# Fitting a nanobody to uroporphyrin-III methyltransferase

Let's begin with a histidine at the end of a helix. Its ring can both form hydrogen bonds and pack against other side chains, and it marks one edge of our site on uroporphyrin-III methyltransferase. Our binder is a nanobody, and we follow it through mutations chosen by a script. Every structure and binding change here comes from computation, with nothing measured at the bench.

The target sequence: MFRIKRVYEPRTRSDGQRFLVERLWPRGIKKEALAQDAWIKEVAPSTQLRQWFGHRVERWEPFMQRYRHELDANQDAWKPLLEAGRHGTVTLLYSARDVEHNGALVLRDYLAARAHR

The starting nanobody: QVQLVEYGGGSVQAGGYLRLSCVASGSTFIFNLMGWYRQAPGKERELVASILSSGSTYYADSVKGRFTISRDNAKNTVYLQMNSLKPEDTAVYYCAALNFRIDFRFYWGQGTQVTVSS

The two are predicted to dock like this:
Amino acid sequence: MFRIKRVYEPRTRSDGQRFLVERLWPRGIKKEALAQDAWIKEVAPSTQLRQWFGHRVERWEPFMQRYRHELDANQDAWKPLLEAGRHGTVTLLYSARDVEHNGALVLRDYLAARAHR
Amino acid sequence: QVQLVEYGGGSVQAGGYLRLSCVASGSTFIFNLMGWYRQAPGKERELVASILSSGSTYYADSVKGRFTISRDNAKNTVYLQMNSLKPEDTAVYYCAALNFRIDFRFYWGQGTQVTVSS
């Protein structure tokens, strides 16, 4: 099962394995405090795509399409997440304030659609 | 450099058994996940079984109850006991290993052939 969680929310045991899926380290969090199992920069949206989106909600639909295309072209970055998910819950950690319009949400849905037995 | 080498492939008749092993060398770190994939001619590589360093296991439905994965963390070795083999198990079997903390990337062996004849 794939879940998302903001890095500013408390860690819980139900998180399972915890992966930071941002290109930049979250502001205000010491590296030792996040307790992530890995920081996977390569799976996050490209710097160009992230900057173009700029948290502009009117760009949400084309952002999702462009990010899915990046993921399609970068299978080596996300296939290990699928494998980890076979062993329990995987929580994708993100920093964006908009919980409804962020890259982690797109990645979660992308992985869930491909997580077949 | 990290190298994965598979051993134990071969030919057997249906109903037989084989035991595969895979030794990781070239680094002393423990892989978070090790596993076995297989690829039959003309088909995509598919997961067979995987095991975390904690001992948690996962099996593809097609091999559950017939195959057993295990590992020896001290030897950086993963094993696959294959029982009740069927012709459909015929494939090249690849060892895979993943470290979460260093590079979050699969390392692959070169493969070992398993052939099950009826």

Numbering is sequential along each chain, with no antibody scheme applied. Our histidine is the target's H87, and its helical stretch also presents A77, P80, L81, E83, A84 and R86. Alongside lie Q17 and F19 on a strand, and D37, A38 and I40 in a loop.

The nanobody's CDR2 surrounds H87 with S50, L52, S56 and Y58. In the framework, Y37 hydrogen-bonds to target E83, and L47 rests against E83 and R86. CDR3 covers the remainder with L98, F100, F104 and F106. We compare each mutant with the best design so far, beginning with this one.

## S50->L, S56->E and F104->P

Our first mutant combines S50->L, S56->E and F104->P, and it is predicted to bind far worse. Both original serines hydrogen-bond to target H87, while F104 nestles among target F19, A38, I40, P80 and L81. Leucine lacks a hydroxyl, glutamate adds charge, and proline constrains the loop. No reliable pose emerges to separate these effects, and we keep the starting design.

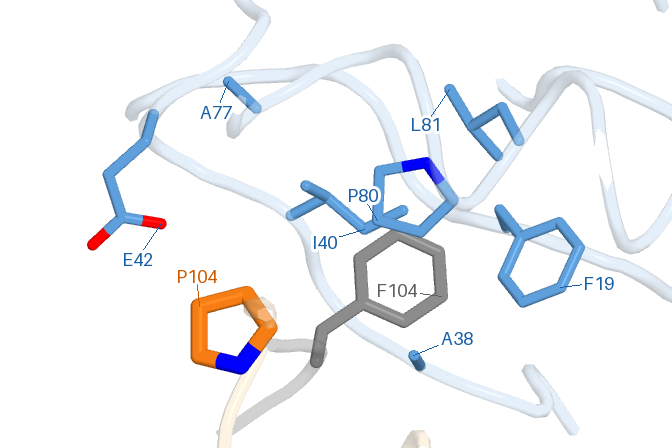
F104->P is overlaid on the earlier pose near target F19, I40, P80 and L81, with the old side chain gray, the new one orange and the target blue. Each close-up shows one of several predicted models, with close polar atoms joined by dashes; a bond that most other predictions lack is treated as absent in the text.

## L33->I and D103->L

Together, L33->I and D103->L are predicted to improve binding. In CDR1, leucine only grazes target E83 and H87, whereas isoleucine settles against E83 and A84, perhaps helped by branching nearer the backbone. Neither residue at 103 holds a steady contact, though binder R105 now reaches target A77. We cannot divide the credit, and both mutations carry forward.

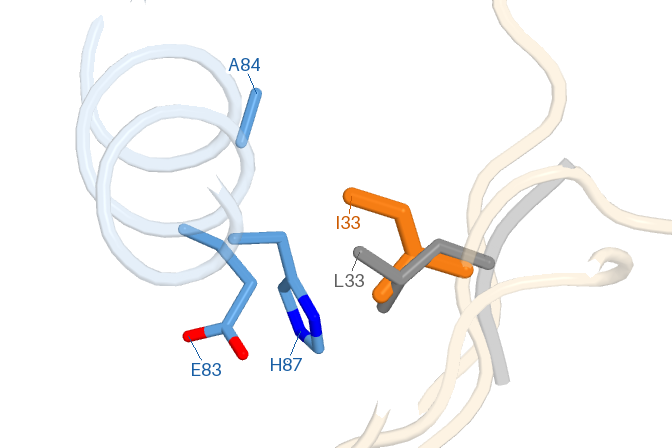
L33->I is shown with target E83, A84 and H87.

## L98->I and F106->W

With L98->I and F106->W, the mutant is predicted to bind worse. Position 98 still meets target P80, and 106 still meets P80 and E83. But binder F100 loses target Q17 and D37, and F104 loses F19. The bulkier tryptophan or the reshaped residue at 98 may displace CDR3, and we take neither.

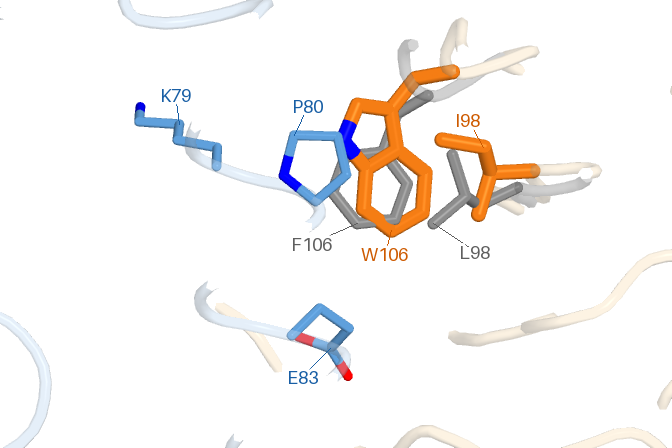
F106->W and L98->I appear beside target K79, P80 and E83.

## T28->S

Now take T28->S alone, which leaves predicted binding about the same. It removes a methyl group from a CDR1 residue that has no lasting contact before or after. Elsewhere, binder R105 trades packing on target A77 for a salt bridge with D76, to no apparent net gain. We stay with threonine.

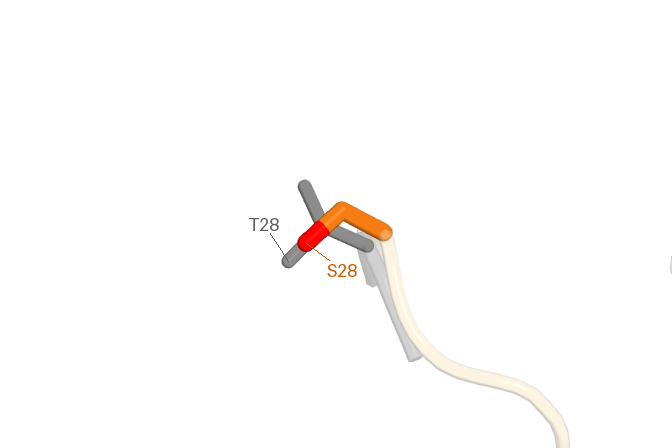
T28->S is shown, with no target residue close enough to draw.

## F104->Y

F104->Y adds just a hydroxyl, and it is predicted to impair binding severely. Tyrosine keeps target I40 and P80, packs against A77 and hydrogen-bonds to its backbone, but gives up F19, A38 and L81. Binder I33, S56 and F100 lose contacts too. The likely lesson is that this nonpolar pocket accommodates a polar tip poorly, so the ring shifts. Phenylalanine stays.

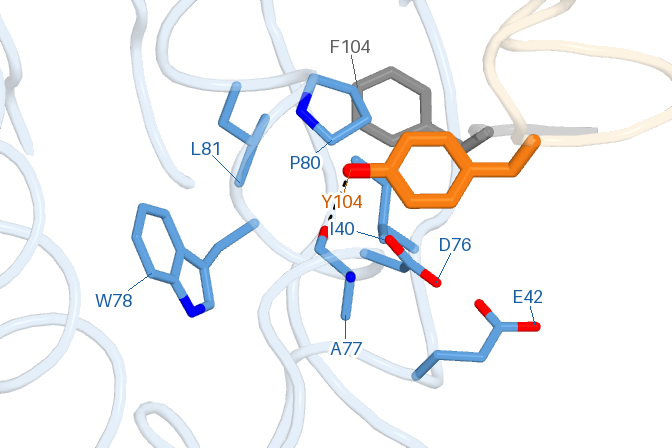
F104->Y is drawn with target I40, A77, P80 and L81.

## I33->V, F100->T and F106->Y

The combination of I33->V, F100->T and F106->Y is predicted to bind much worse, and we discard it. Valine shortens the side chain against target E83 and A84, threonine removes the ring covering Q17, F19 and D37, and tyrosine adds polarity near P80 and E83. Lost packing is plausible, but without a trustworthy pose we cannot check.

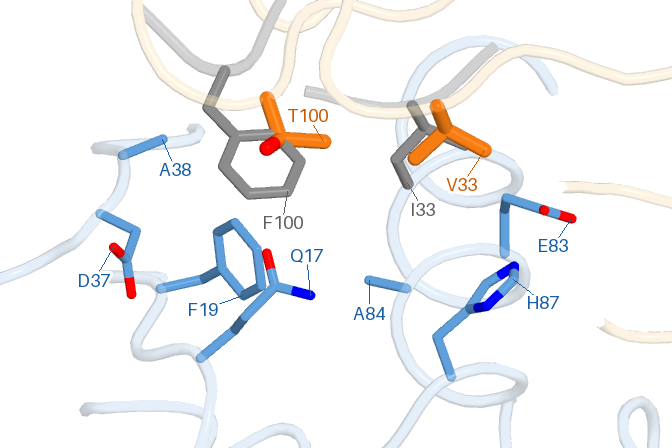
F100->T and I33->V are shown with target Q17, F19, D37, E83 and A84.

## S56->R

On its own, S56->R is predicted to impair binding. Serine hydrogen-bonds to target H87 through both backbone and side chain, while arginine manages only a bond to the histidine's backbone. Binder F100 also slips off target D37. A long, charged side chain seems ill suited to this close fit, so we retain serine.

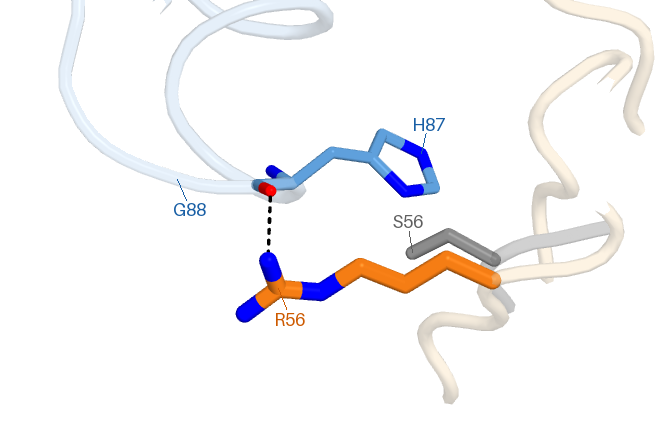
S56->R sits beside target H87 and G88.

## Y58->R and R101->T

Pair Y58->R with R101->T, and the nanobody is predicted to bind far worse. Y58 lies against target R86, and R101 hydrogen-bonds to the backbone of target Q36. An arginine at 58 could repel R86, and threonine may be too short to reach Q36. The mutant has no dependable pose to test either idea, and we move on without it.

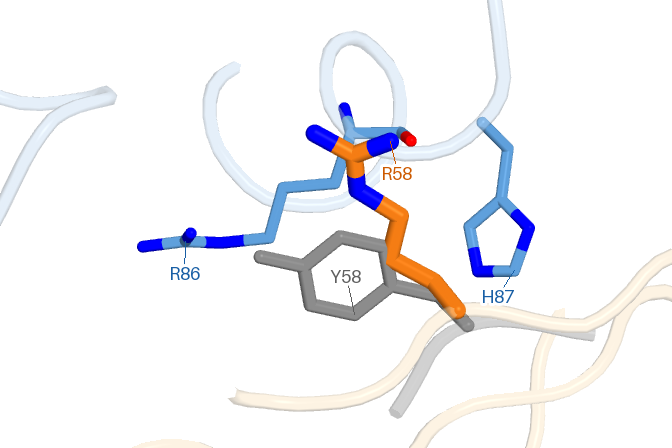
Y58->R is shown next to target R86 and H87.

## S56->D, T57->S and F104->S

Next come S56->D, T57->S and F104->S, predicted to impair binding greatly. Aspartate preserves the hydrogen bonds to target H87, and position 57 still only brushes it. Serine at 104, however, abandons the nonpolar pocket for a hydrogen bond to target E42, and binder F100 loses Q17 and D37. The vacated pocket is our leading suspect, and none of these mutations stays.

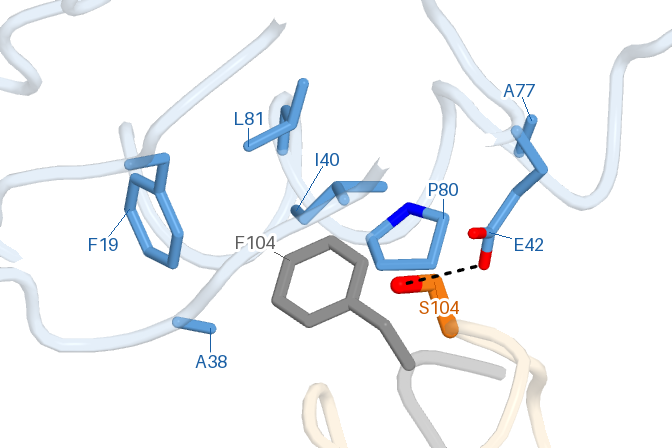
F104->S appears with target F19, I40, E42, P80 and L81.

## L98->V

L98->V trims away a carbon, and this mutant is predicted to bind better. Valine still touches target P80, so look at the rest of the interface. Binder S50 now packs against target E83, Y58 against H87 and F106 against K79, although F100 lets go of Q17. The shorter side chain may let the helix sit closer. This becomes the best design so far.

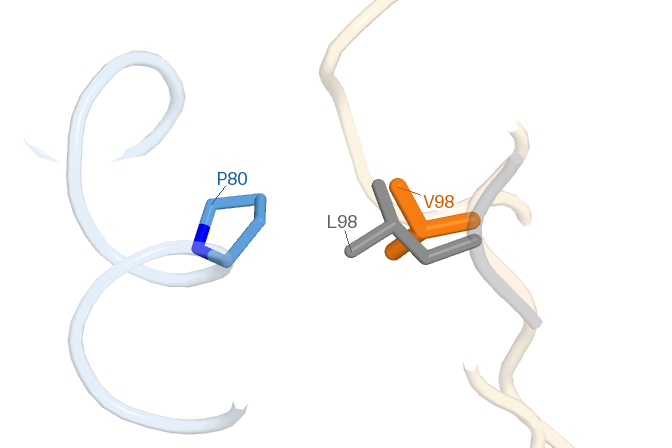
L98->V is drawn against target P80.

## T57->I, R101->Q and F104->R

Introducing T57->I, R101->Q and F104->R is predicted to impair binding. Position 57 remains marginal, and Q101 gains a hydrogen bond to the backbone of target D37. Arginine at 104 leaves the pocket to form a salt bridge with target E42, which also brings it near the positive K41. The new polar contacts apparently cannot replace the buried ring, so we decline the set.

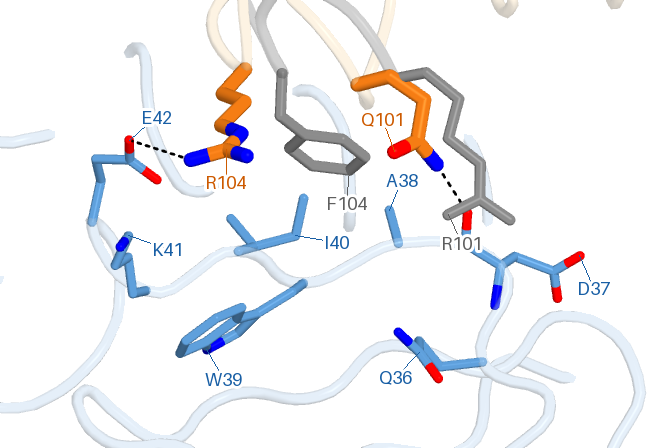
F104->R and R101->Q are shown with target D37, I40, K41 and E42.

## I102->L

With I102->L, predicted binding is essentially unchanged. These isomers are similarly hydrophobic, and neither stays in touch with the target, so even a CDR3 position can be indifferent to a swap. We keep isoleucine.

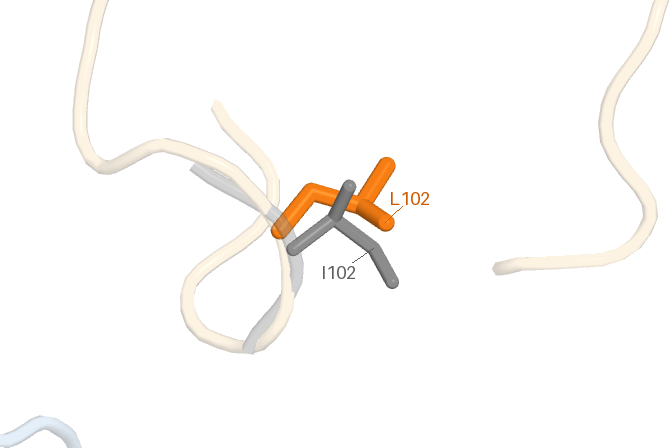
I102->L is shown, with no target residue within drawing range.

## S50->H, L52->Y and F100->I

A mutant carrying S50->H, L52->Y and F100->I is predicted to bind much worse. S50 hydrogen-bonds to target E83 and H87, and L52 leans on H87, so rings at both positions may crowd the histidine. Isoleucine also removes the flat face covering target F19, D37 and A38. These remain guesses, since no convincing pose forms, and we drop all three.

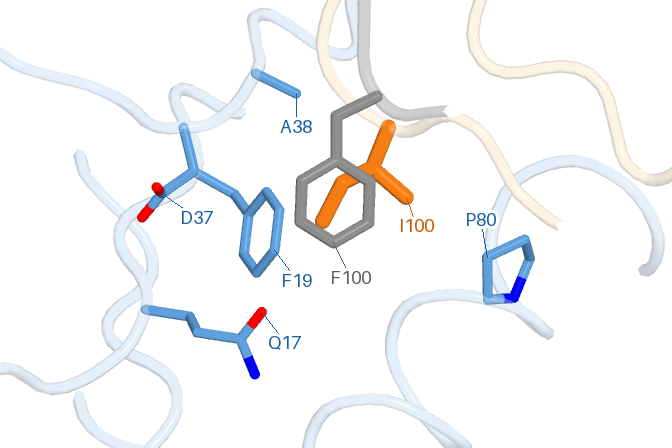
F100->I is overlaid on the earlier pose among target Q17, F19, D37, A38 and P80.

## S56->D, Y58->F and F100->K

For S56->D, Y58->F and F100->K, the prediction is far worse binding. D56 keeps a hydrogen bond to target H87 but lacks the one from its own backbone, and F58 holds R86 while losing H87. Lysine forms a salt bridge with target D37 but no longer covers F19 and A38. The charge pair seems too little compensation for these losses, and we set the mutant aside.

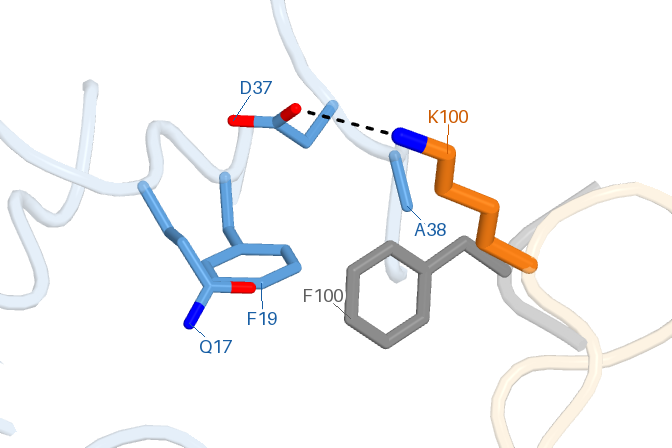
F100->K is shown with target Q17, F19, D37 and A38.

## L52->G, F100->L and F104->I

Here L52->G, F100->L and F104->I are predicted to impair binding sharply. Glycine scarcely reaches target H87. L100 keeps F19 but shifts from D37 and A38 toward P80 and A84, while I104 holds A38, I40 and P80 but misses F19 and L81. Shape and size probably matter as well as hydrophobicity, though the glycine clouds that reading. Nothing carries forward.

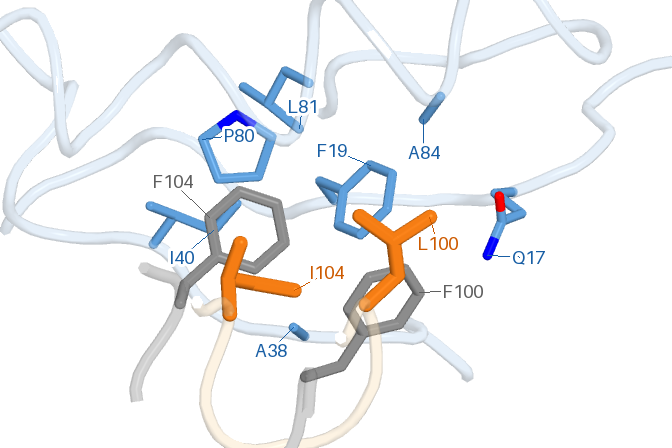
F104->I and F100->L appear among target F19, A38, I40, P80, L81 and A84.

## I33->V and Y58->H

Combining I33->V with Y58->H gives a mutant predicted to bind far worse. Valine loses target A84 and only skims E83, while histidine keeps tyrosine's partners, R86 and H87. Binder S50 stops packing on E83, and F100 leaves D37. Smaller side chains may loosen the fit, but the contacts only partly explain so large a drop. We keep I33 and Y58.

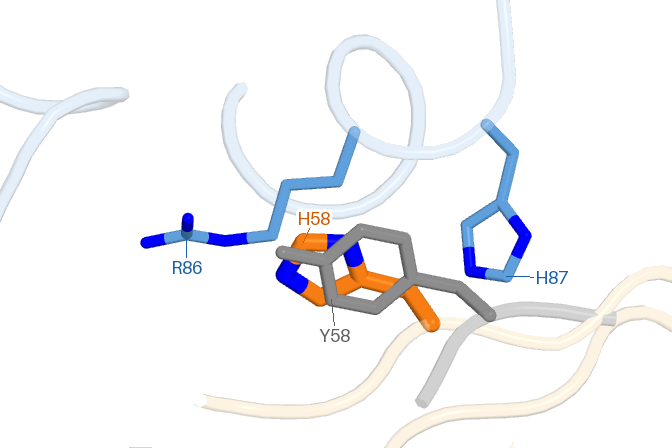
Y58->H is drawn beside target R86 and H87.

## T28->S, S54->N and N99->G

With T28->S, S54->N and N99->G, the nanobody is predicted to bind better. None of these positions engages the target steadily, before or after. Binder L103 gains packing on target E42, while I33 loses it on E83 and R105 on D76 and A77, so contacts offer no clear explanation. Glycine might relax CDR3, and T28->S alone was neutral earlier, but we cannot assign credit. All three carry forward.

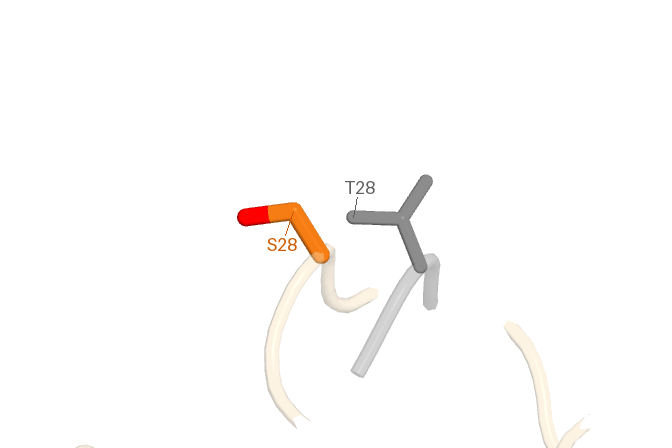
T28->S is pictured, with no target residue near enough to include.

## I51->K and F106->M

I51->K together with F106->M is predicted to impair binding heavily. Position 51 has only a glancing contact with target H87 either way, while methionine keeps P80 and E83 but loses K79. Binder L47 and S50 also release E83, despite new contacts from N32 and I33. Either a flexible chain replacing the ring or a charge disturbing CDR2 could be responsible, and we adopt neither.

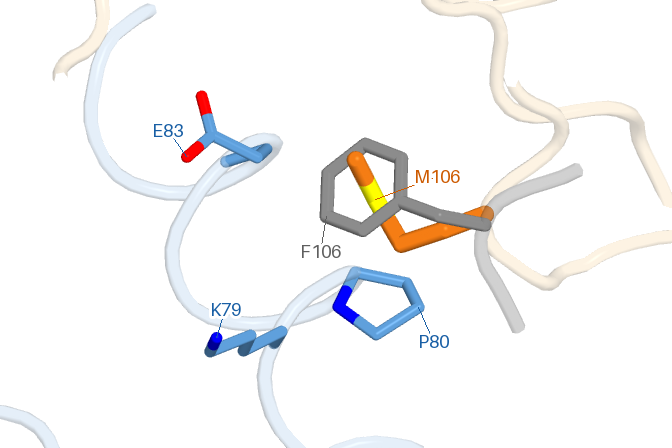
F106->M is shown against target K79, P80 and E83.

## The resulting nanobody

The best design overall carries T28->S, L33->I, S54->N, L98->V, N99->G and D103->L. It is predicted to bind far better than the start, with a confidently modelled interface.

Its sequence: QVQLVEYGGGSVQAGGYLRLSCVASGSSFIFNIMGWYRQAPGKERELVASILSNGSTYYADSVKGRFTISRDNAKNTVYLQMNSLKPEDTAVYYCAAVGFRILFRFYWGQGTQVTVSS

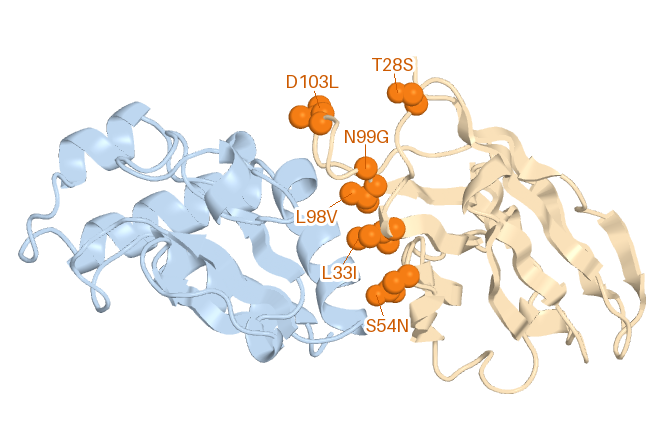
The whole final complex shows the target in pale blue and the nanobody in pale orange, with side chains that differ from the start as orange spheres.

## What this target wants

The predictions favor phenylalanine at binder position 104, in the nonpolar pocket formed by target F19, I40, P80 and L81. Even an added hydroxyl is costly there. They also favor F100 over target F19, D37 and A38, and F106 along K79, P80 and E83, although those positions change only alongside others. Compact aliphatic residues complete the packing, with V98 on target P80 and, less certainly, I33 on A84.

Around target H87, the predictions favor small hydrogen-bonding side chains at 50 and 56, supported by L52, with Y58 against R86. Framework Y37 and L47 hold target E83 throughout the starting and final models, though neither is ever varied. At the rim, L103 meets target E42 and R105 pairs with D76.

What the predictions disfavor is extra bulk around the histidine, and giving up aromatic packing for a hydrogen bond or salt bridge. They point toward keeping the phenylalanines seated and making modest adjustments around them.